Designing a nanobody against a DUF4258 domain protein

The site on this DUF4258 domain-containing protein from Pseudomonadota mixes hydrophobic strand residues with polar, charged loops and a helix. A binder has to cover the greasy parts without stranding polar groups that water would otherwise satisfy. Every structure and binding outcome here is computed, not measured.

Target sequence: MNITHHGELRQQQRGIPSAIVDLVLTYGSRVYDNQGGVTKYLDRRSRKAIERDKGREFVKRYSNQMNVYVVQSAIDGRVITCGHRHTRINRH

Starting nanobody: QVQLQESGGGLVQPGGSLRLSCAASGTILRINAVGWYRQAPGKERELVASINPLNETKYAESVEGRFTISRDNVKNTLYLQMNSLKPEDTAMYYCRDETMGSWGQGTQVTVSS

Modelled complex:
């Protein structure tokens, strides 16, 4: 593991509250990289589950901050990094 | 320390193709957001393409449909396939680890008729 999570902020991690990281860890869908990593993110199903548990006002309040991913070690469950997703908003 | 080494640049005719490579050490490309940037003489450095751990890609409008970003997680190498090259694509191309904020030294691409 070449990256430390203690005492140093990454450029890509800036502006992601720990509460949002916790949401991704709790409700997120998973993609495995087959090399010891799991990437988690919030999809439509995740957001519906959050809404069911925490209410629509909560989701509405934080929706602009939910488009993130979290990379977690499949070996020890430790958060390795997080960042912002690439999304395209079509307004045709 | 993160080290990024670009290669594959050169001189090519309009309409030609090049493939850029970026070998990384001191970082793991499969878990980081990474991308390609370019800088033409007299212009500011601009994003060309990026890819994240979810394999989501983003392209500058000027290169979409012509360039393809990819990575090889086994070799820890980032690629940029550049097709249908135009003189306007002439620039120094840089690999960047977006997560760490690290830059490579760059490789020159020159498209000349």
């Amino acid at each position: 593991m070449n990256i430390t999570h203690h005492g140093e902020l990454r450029q890509q991690q800036r502006g992601i509250p720990s509460a949002i990281v916790d949401l991704v860890l709790t409700y997120g869908s998973r993609v495995y990289d087959n090399q010891g990593g799991v990437t988690k993110y919030l999809d439509r199903r995740s957001r519906k589950a959050i809404e069911r548990d925490k209410g629509r006002e909560f989701v509405k309040r934080y929706s602009n901050q939910m488009n993130v991913y979290v990379v977690q070690s499949a070996i020890d469950g430790r958060v390795i990094t997080c960042g912002h997703r690439h999304t395209r908003i079509n307004r045709h | 320390q993160v080290q990024l080494q670009e290669s594959g640049g050169g001189l090519v005719q309009p309409g030609g193709s090049l493939r850029l490579s970026c070998a990384a050490s001191g970082t793991i490309l499969r878990i980081n957001a990474v991308g390609w940037y370019r800088q033409a003489p007299g212009k500011e450095r601009e994003l060309v393409a990026s890819i994240n751990p979810l394999n989501e890609t983003k392209y500058a409008e000027s290169v979409e449909g012509r360039f393809t970003i990819s990575r090889d997680n086994v070799k820890n190498t980032l690629y940029l396939q550049m097709n249908s090259l135009k003189p306007e694509d002439t620039a120094m191309y840089y690999c960047r680890d977006e997560t760490m904020g690290s830059w490579g030294q760059g490789t020159q691409v020159t498209v000349s008729s």

Numbering runs sequentially along each chain and follows no antibody scheme. Every swap is in the nanobody, and each design is compared with the parent sequence, the best found up to that point.

The first design has phenylalanine in place of Leu54 and lysine in place of Tyr59, both in CDR2. Leu54 nestles among target Thr39, Tyr41, Tyr69 and Arg85, while Tyr59 has no lasting contact. The model suggests that the pair greatly loosens binding. No reliable pose emerges, so crowding by the new ring is only a guess.

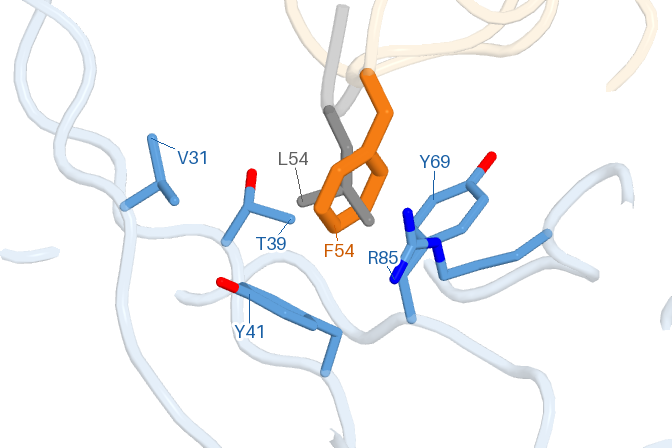
Phenylalanine (new, orange) in place of Leu54 (old, gray), with target residues including Thr39, Tyr41, Tyr69 and Arg85 in blue. Throughout, dashed lines are the polar contacts of just the one model drawn; the text counts only contacts that most of the models share.

Next come methionine in place of Ile31 (CDR1), which touches target Val71, and aspartate in place of Glu98 (CDR3), which grazes target Gln11 and Gln12. The predicted complex is more stable, and this becomes the parent sequence. Met31 adds target Ile80 and a backbone hydrogen bond to target Thr81, while Asp98 only brushes Gln11. Wider hydrophobic coverage is a plausible reason.

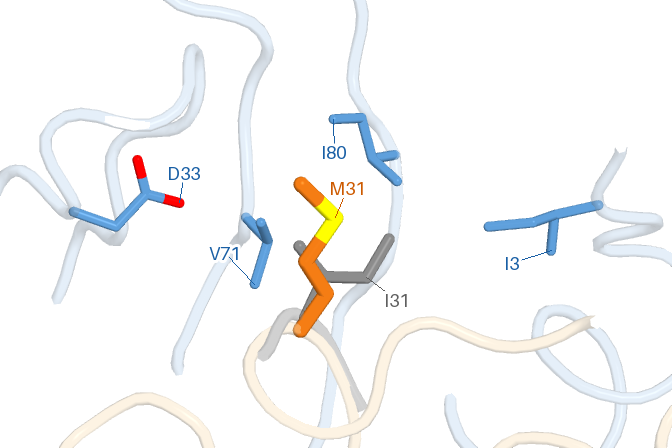
Methionine in place of Ile31, near target Val71 and Ile80.

Another design has leucine in place of Ala33 (CDR1) and aspartate in place of Glu56 (CDR2). Ala33 skims target Gln12 and Tyr69, while Glu56 forms a salt bridge with target Arg85 and a hydrogen bond to the target's His86 backbone. Predicted binding falls sharply. The nanobody has no dependable placement, though a shorter acid might struggle to reach both partners.

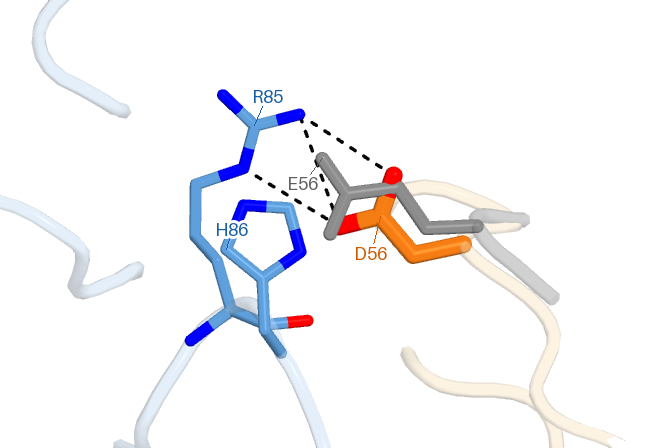
Aspartate in place of Glu56, beside target Arg85 and His86.

Asparagine in place of Thr27 comes with glycine in place of Asn32, both in CDR1. Thr27 has no regular partner, and Asn32 lightly touches target Tyr69 and Thr81. Modeled binding is about unchanged, and the parent stays. Asn27 hydrogen-bonds to target Asp33 and Gln35, but the pose shifts, costing Arg30 its salt bridge to Asp33 and Met31 its Val71 contact. Gains and losses seem to cancel.

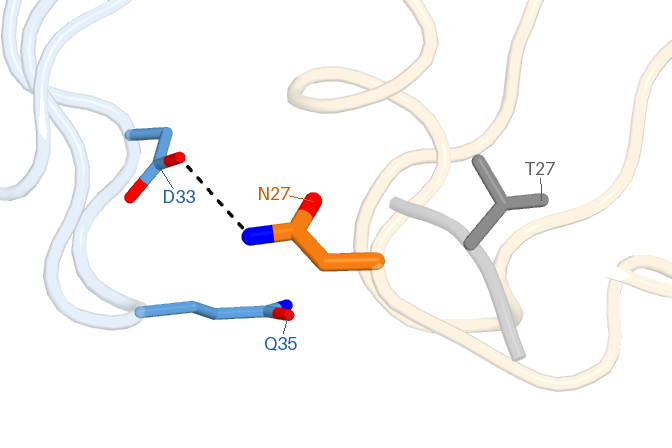
Asparagine in place of Thr27 near target Asp33 and Gln35, with the old binder overlaid on the new pose.

The next swaps are tryptophan in place of Met31, which covers target Val71 and Ile80, and serine in place of Lys58 (CDR2), which rests against target His86. The computed complex appears more stable, and both are carried forward. Trp31 keeps the hydrophobic contacts, adds target Gln35 and Gly37, and hydrogen-bonds to target Asp33. Ser58 still meets His86. The indole, a broad ring with an NH donor, probably suits this mixed surface, even though the shifted pose breaks the Arg30 salt bridge.

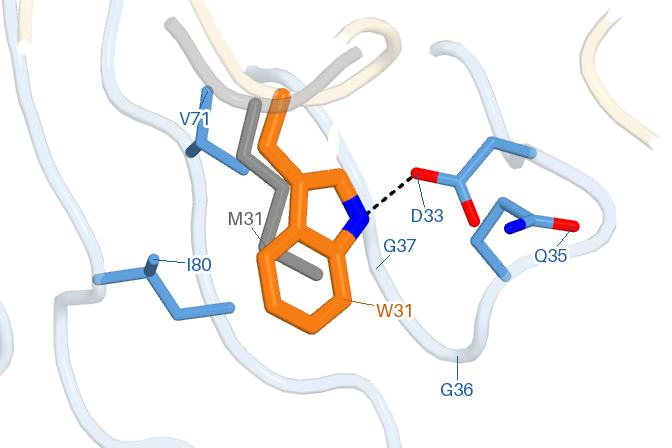
Tryptophan in place of Met31, among target Asp33, Gly37, Val71 and Ile80.

Leucine in place of Ile28 (CDR1) is paired with tryptophan in place of Thr99 (CDR3). Ile28 leans on target Gln35, and Thr99 on target Arg10 and Thr81. Predicted binding is far weaker. Leu28 scarcely reaches Gln35, Trp99 meets target His6 instead, and Ser50 loses its hydrogen bond to target His86. The bulky ring may be displacing the nanobody.

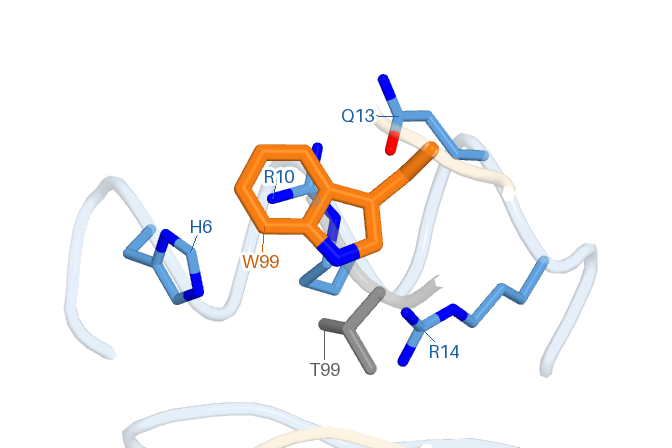
Tryptophan in place of Thr99 near target His6 and Arg10, with the old binder overlaid on the new pose.

Now glutamine in place of Asn32, which brushes target Thr81, joins tyrosine in place of Ala33, which contacts target Gln12. The model suggests tighter binding, making this the parent sequence. Both positions keep their partners, but the pose moves. Framework Leu47 reaches target Ile89, and Glu56 and Ser58 gain hydrogen bonds to target His86 and the Thr87 backbone, respectively. The benefit may come from this reseating, despite a few lost contacts.

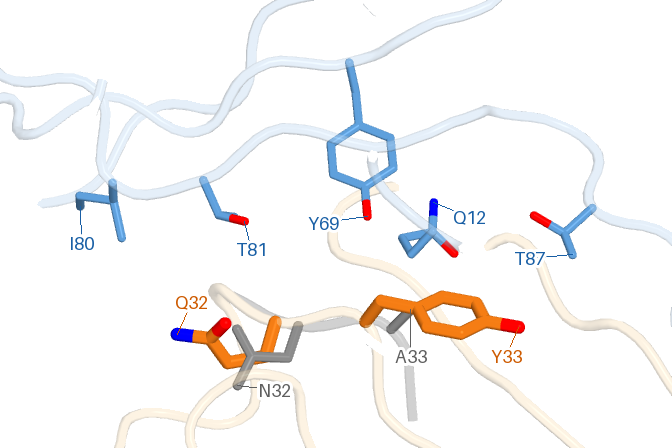
Glutamine in place of Asn32 and tyrosine in place of Ala33, near target Gln12 and Thr81.

The following design has serine in place of Arg30 (CDR1), which lies against target Asp33, and asparagine in place of Asp98, now touching target Leu9. The modeled complex is less stable. Ser30 hydrogen-bonds to Asp33, but Asn98 leaves Leu9, and the new Leu47, Glu56 and Ser58 contacts disappear as the pose shifts. One added bond apparently cannot repay that.

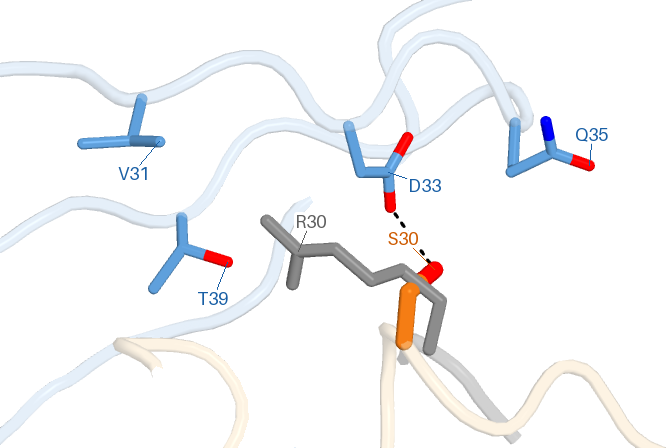
Serine in place of Arg30, near target Asp33 and Gln35.

Isoleucine in place of Trp31 comes with phenylalanine in place of Ser58. Trp31 spans target Asp33, Gly36, Gly37, Val71 and Ile80, while Ser58 meets target Thr87 and Ile89. Predicted binding drops steeply. Ile31 keeps only Val71, and Phe58 lies against target His86 instead. Neither side chain can donate a hydrogen bond, which likely adds to the cost of lost coverage.

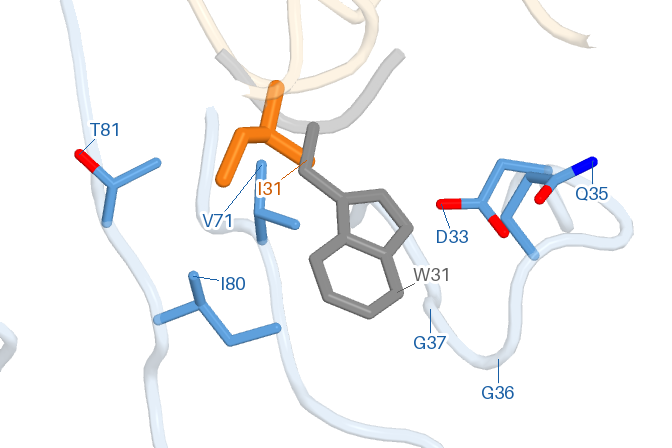
Isoleucine in place of Trp31, near target Asp33, Val71 and Ile80.

Leucine in place of Asn52 (CDR2), which contacts target Tyr69, is tried with valine in place of Tyr59, which grazes target Ile89. The model suggests much looser binding. It finds no trustworthy pose, so contacts cannot explain the result.

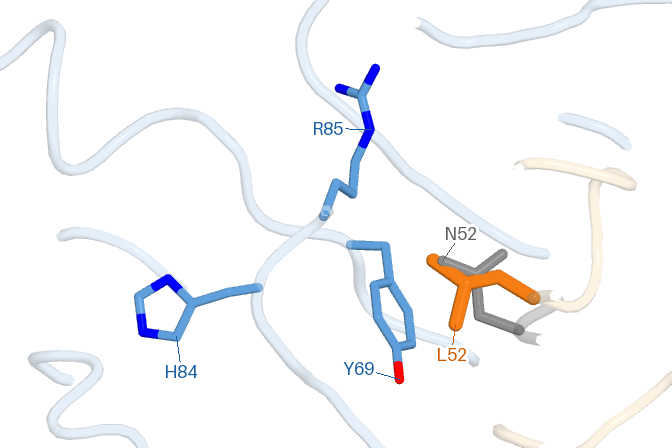
Leucine in place of Asn52, near target Tyr69, His84 and Arg85.

Another CDR2 design has methionine in place of Ser50 and glutamate in place of Tyr59, both at the fringe of target Ile89. The computed complex appears less stable. Met50 settles against Ile89 and Ser58 gains a hydrogen bond to that residue's backbone, so the contacts do not account for the decline.

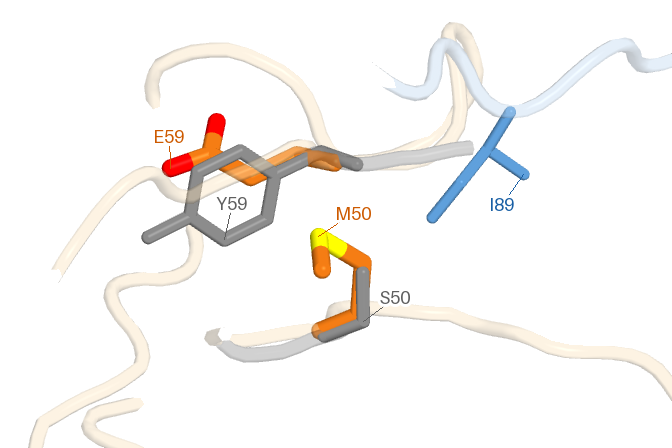
Methionine in place of Ser50 and glutamate in place of Tyr59, beside target Ile89.

Histidine in place of Arg30, next to target Asp33, accompanies tryptophan in place of Tyr33, next to target Gln12. Predicted binding goes down. His30 keeps its partner, but Trp33 moves to hydrogen-bond with target Thr87, and Glu56 loses both hydrogen bonds to target His86. The larger ring may disturb the hold on that loop.

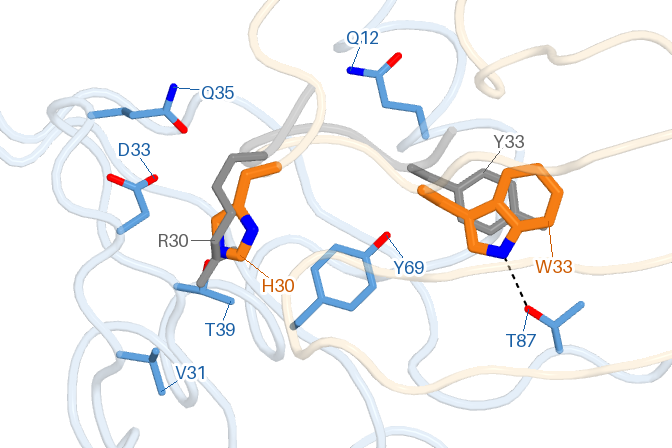
Histidine in place of Arg30 and tryptophan in place of Tyr33, with target Gln12, Asp33 and Thr87.

Proline in place of Tyr33 is combined with aspartate in place of Glu56. The parent residues hold target Gln12 and the target's Arg85 and His86, respectively. The model suggests looser binding. Pro33 still touches Gln12, and Asp56 keeps the salt bridge but loses the His86 bonds. Both designs with this aspartate fare worse, hinting that reach matters as well as charge.

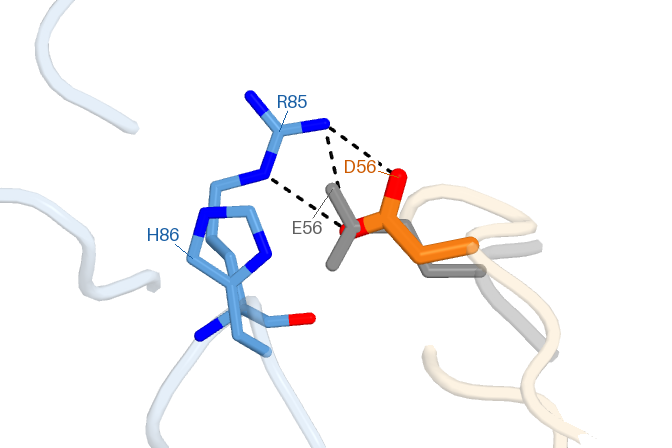
Aspartate in place of Glu56, with target Arg85 and His86.

Next are tyrosine in place of Leu54, still flanked by target Thr39, Tyr41, Tyr69 and Arg85, and glutamate in place of Asp98, against target Leu9. The predicted complex is far less stable, with no credible pose. This echoes the phenylalanine design and suggests that position 54 has little room for an aromatic ring.

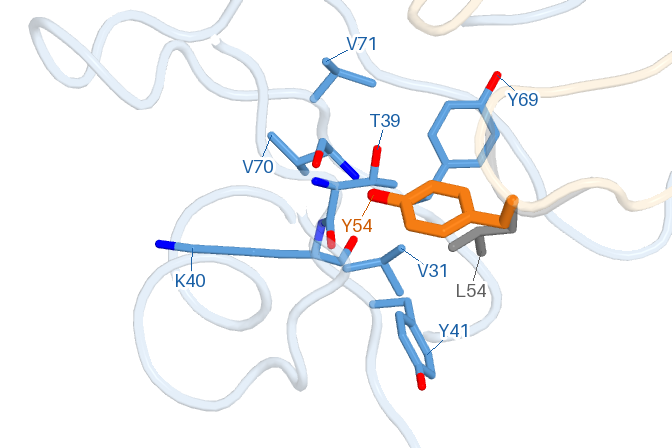
Tyrosine in place of Leu54 near target Thr39, Tyr41 and Tyr69, with the variant overlaid on the earlier design's pose.

Proline in place of Ile28 comes with serine in place of Met100 (CDR3). The old residues only skim target Gln35 and His6, respectively. Predicted binding falls a long way. Pro28 engages Gln35, Ser100 grazes target Arg10, and Glu56 loses one hydrogen bond to target His86. These small changes do not explain so large a drop.

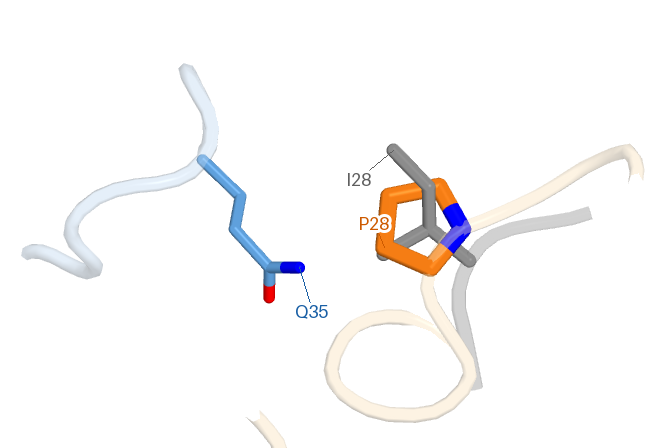
Proline in place of Ile28, beside target Gln35.

Tyrosine in place of Trp31 is paired with isoleucine in place of Tyr33. Trp31 covers its patch from target Asp33 to Ile80, and Tyr33 touches target Gln12. The model suggests much weaker binding. Tyr31 keeps target Asp33, Val71 and Ile80 but misses both glycines, while Ile33 turns to target Tyr69 and Thr87. The shifted pose restores the Arg30 salt bridge but strips Glu56 of its His86 bonds, probably a poor trade.

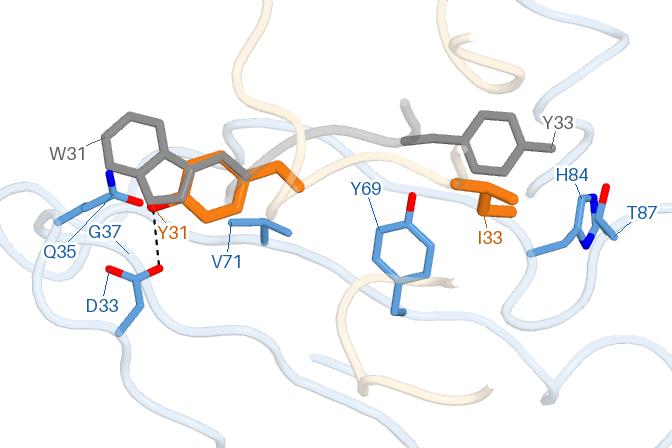
Tyrosine in place of Trp31 and isoleucine in place of Tyr33, with target Asp33, Tyr69, Val71 and Thr87.

The best design overall carries Trp31, Gln32, Tyr33, Ser58 and Asp98. Its interface is modeled with confidence, and it is predicted to bind far better than the starting nanobody.

Final sequence: QVQLQESGGGLVQPGGSLRLSCAASGTILRWQYVGWYRQAPGKERELVASINPLNETSYAESVEGRFTISRDNVKNTLYLQMNSLKPEDTAMYYCRDDTMGSWGQGTQVTVSS

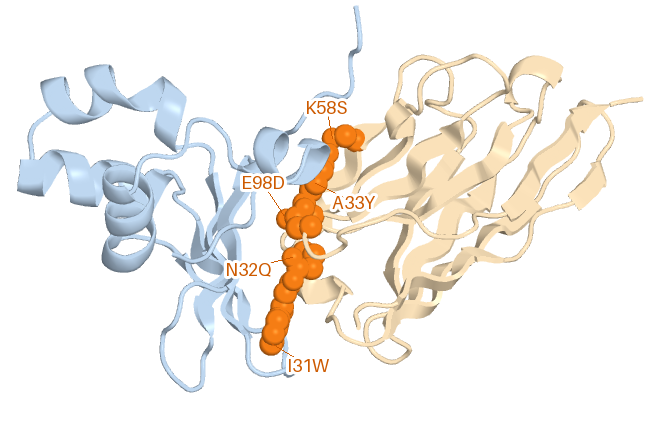
The final complex, with the target pale blue, the binder pale orange and side chains that differ from the start as orange spheres.

Because the swaps come in pairs, no single residue's contribution is certain. The predictions favor tryptophan at nanobody position 31, covering target Gly36, Gly37, Val71 and Ile80 while hydrogen-bonding to target Asp33. They favor compact hydrophobic residues, Pro53 and Leu54, against the target strands around Thr39 and Tyr69. The target loop from Arg85 to Ile89 appears to want a long acid at position 56 and a small hydrogen-bonding residue at 58, with Leu47 alongside. Tyr33 and Asp98 meet the target helix at Gln12 and Leu9. The predictions argue against aromatic rings at 54, a shorter acid at 56, replacing Trp31 or Tyr33, and gaining a local contact at the expense of the hydrogen bonds to target His86.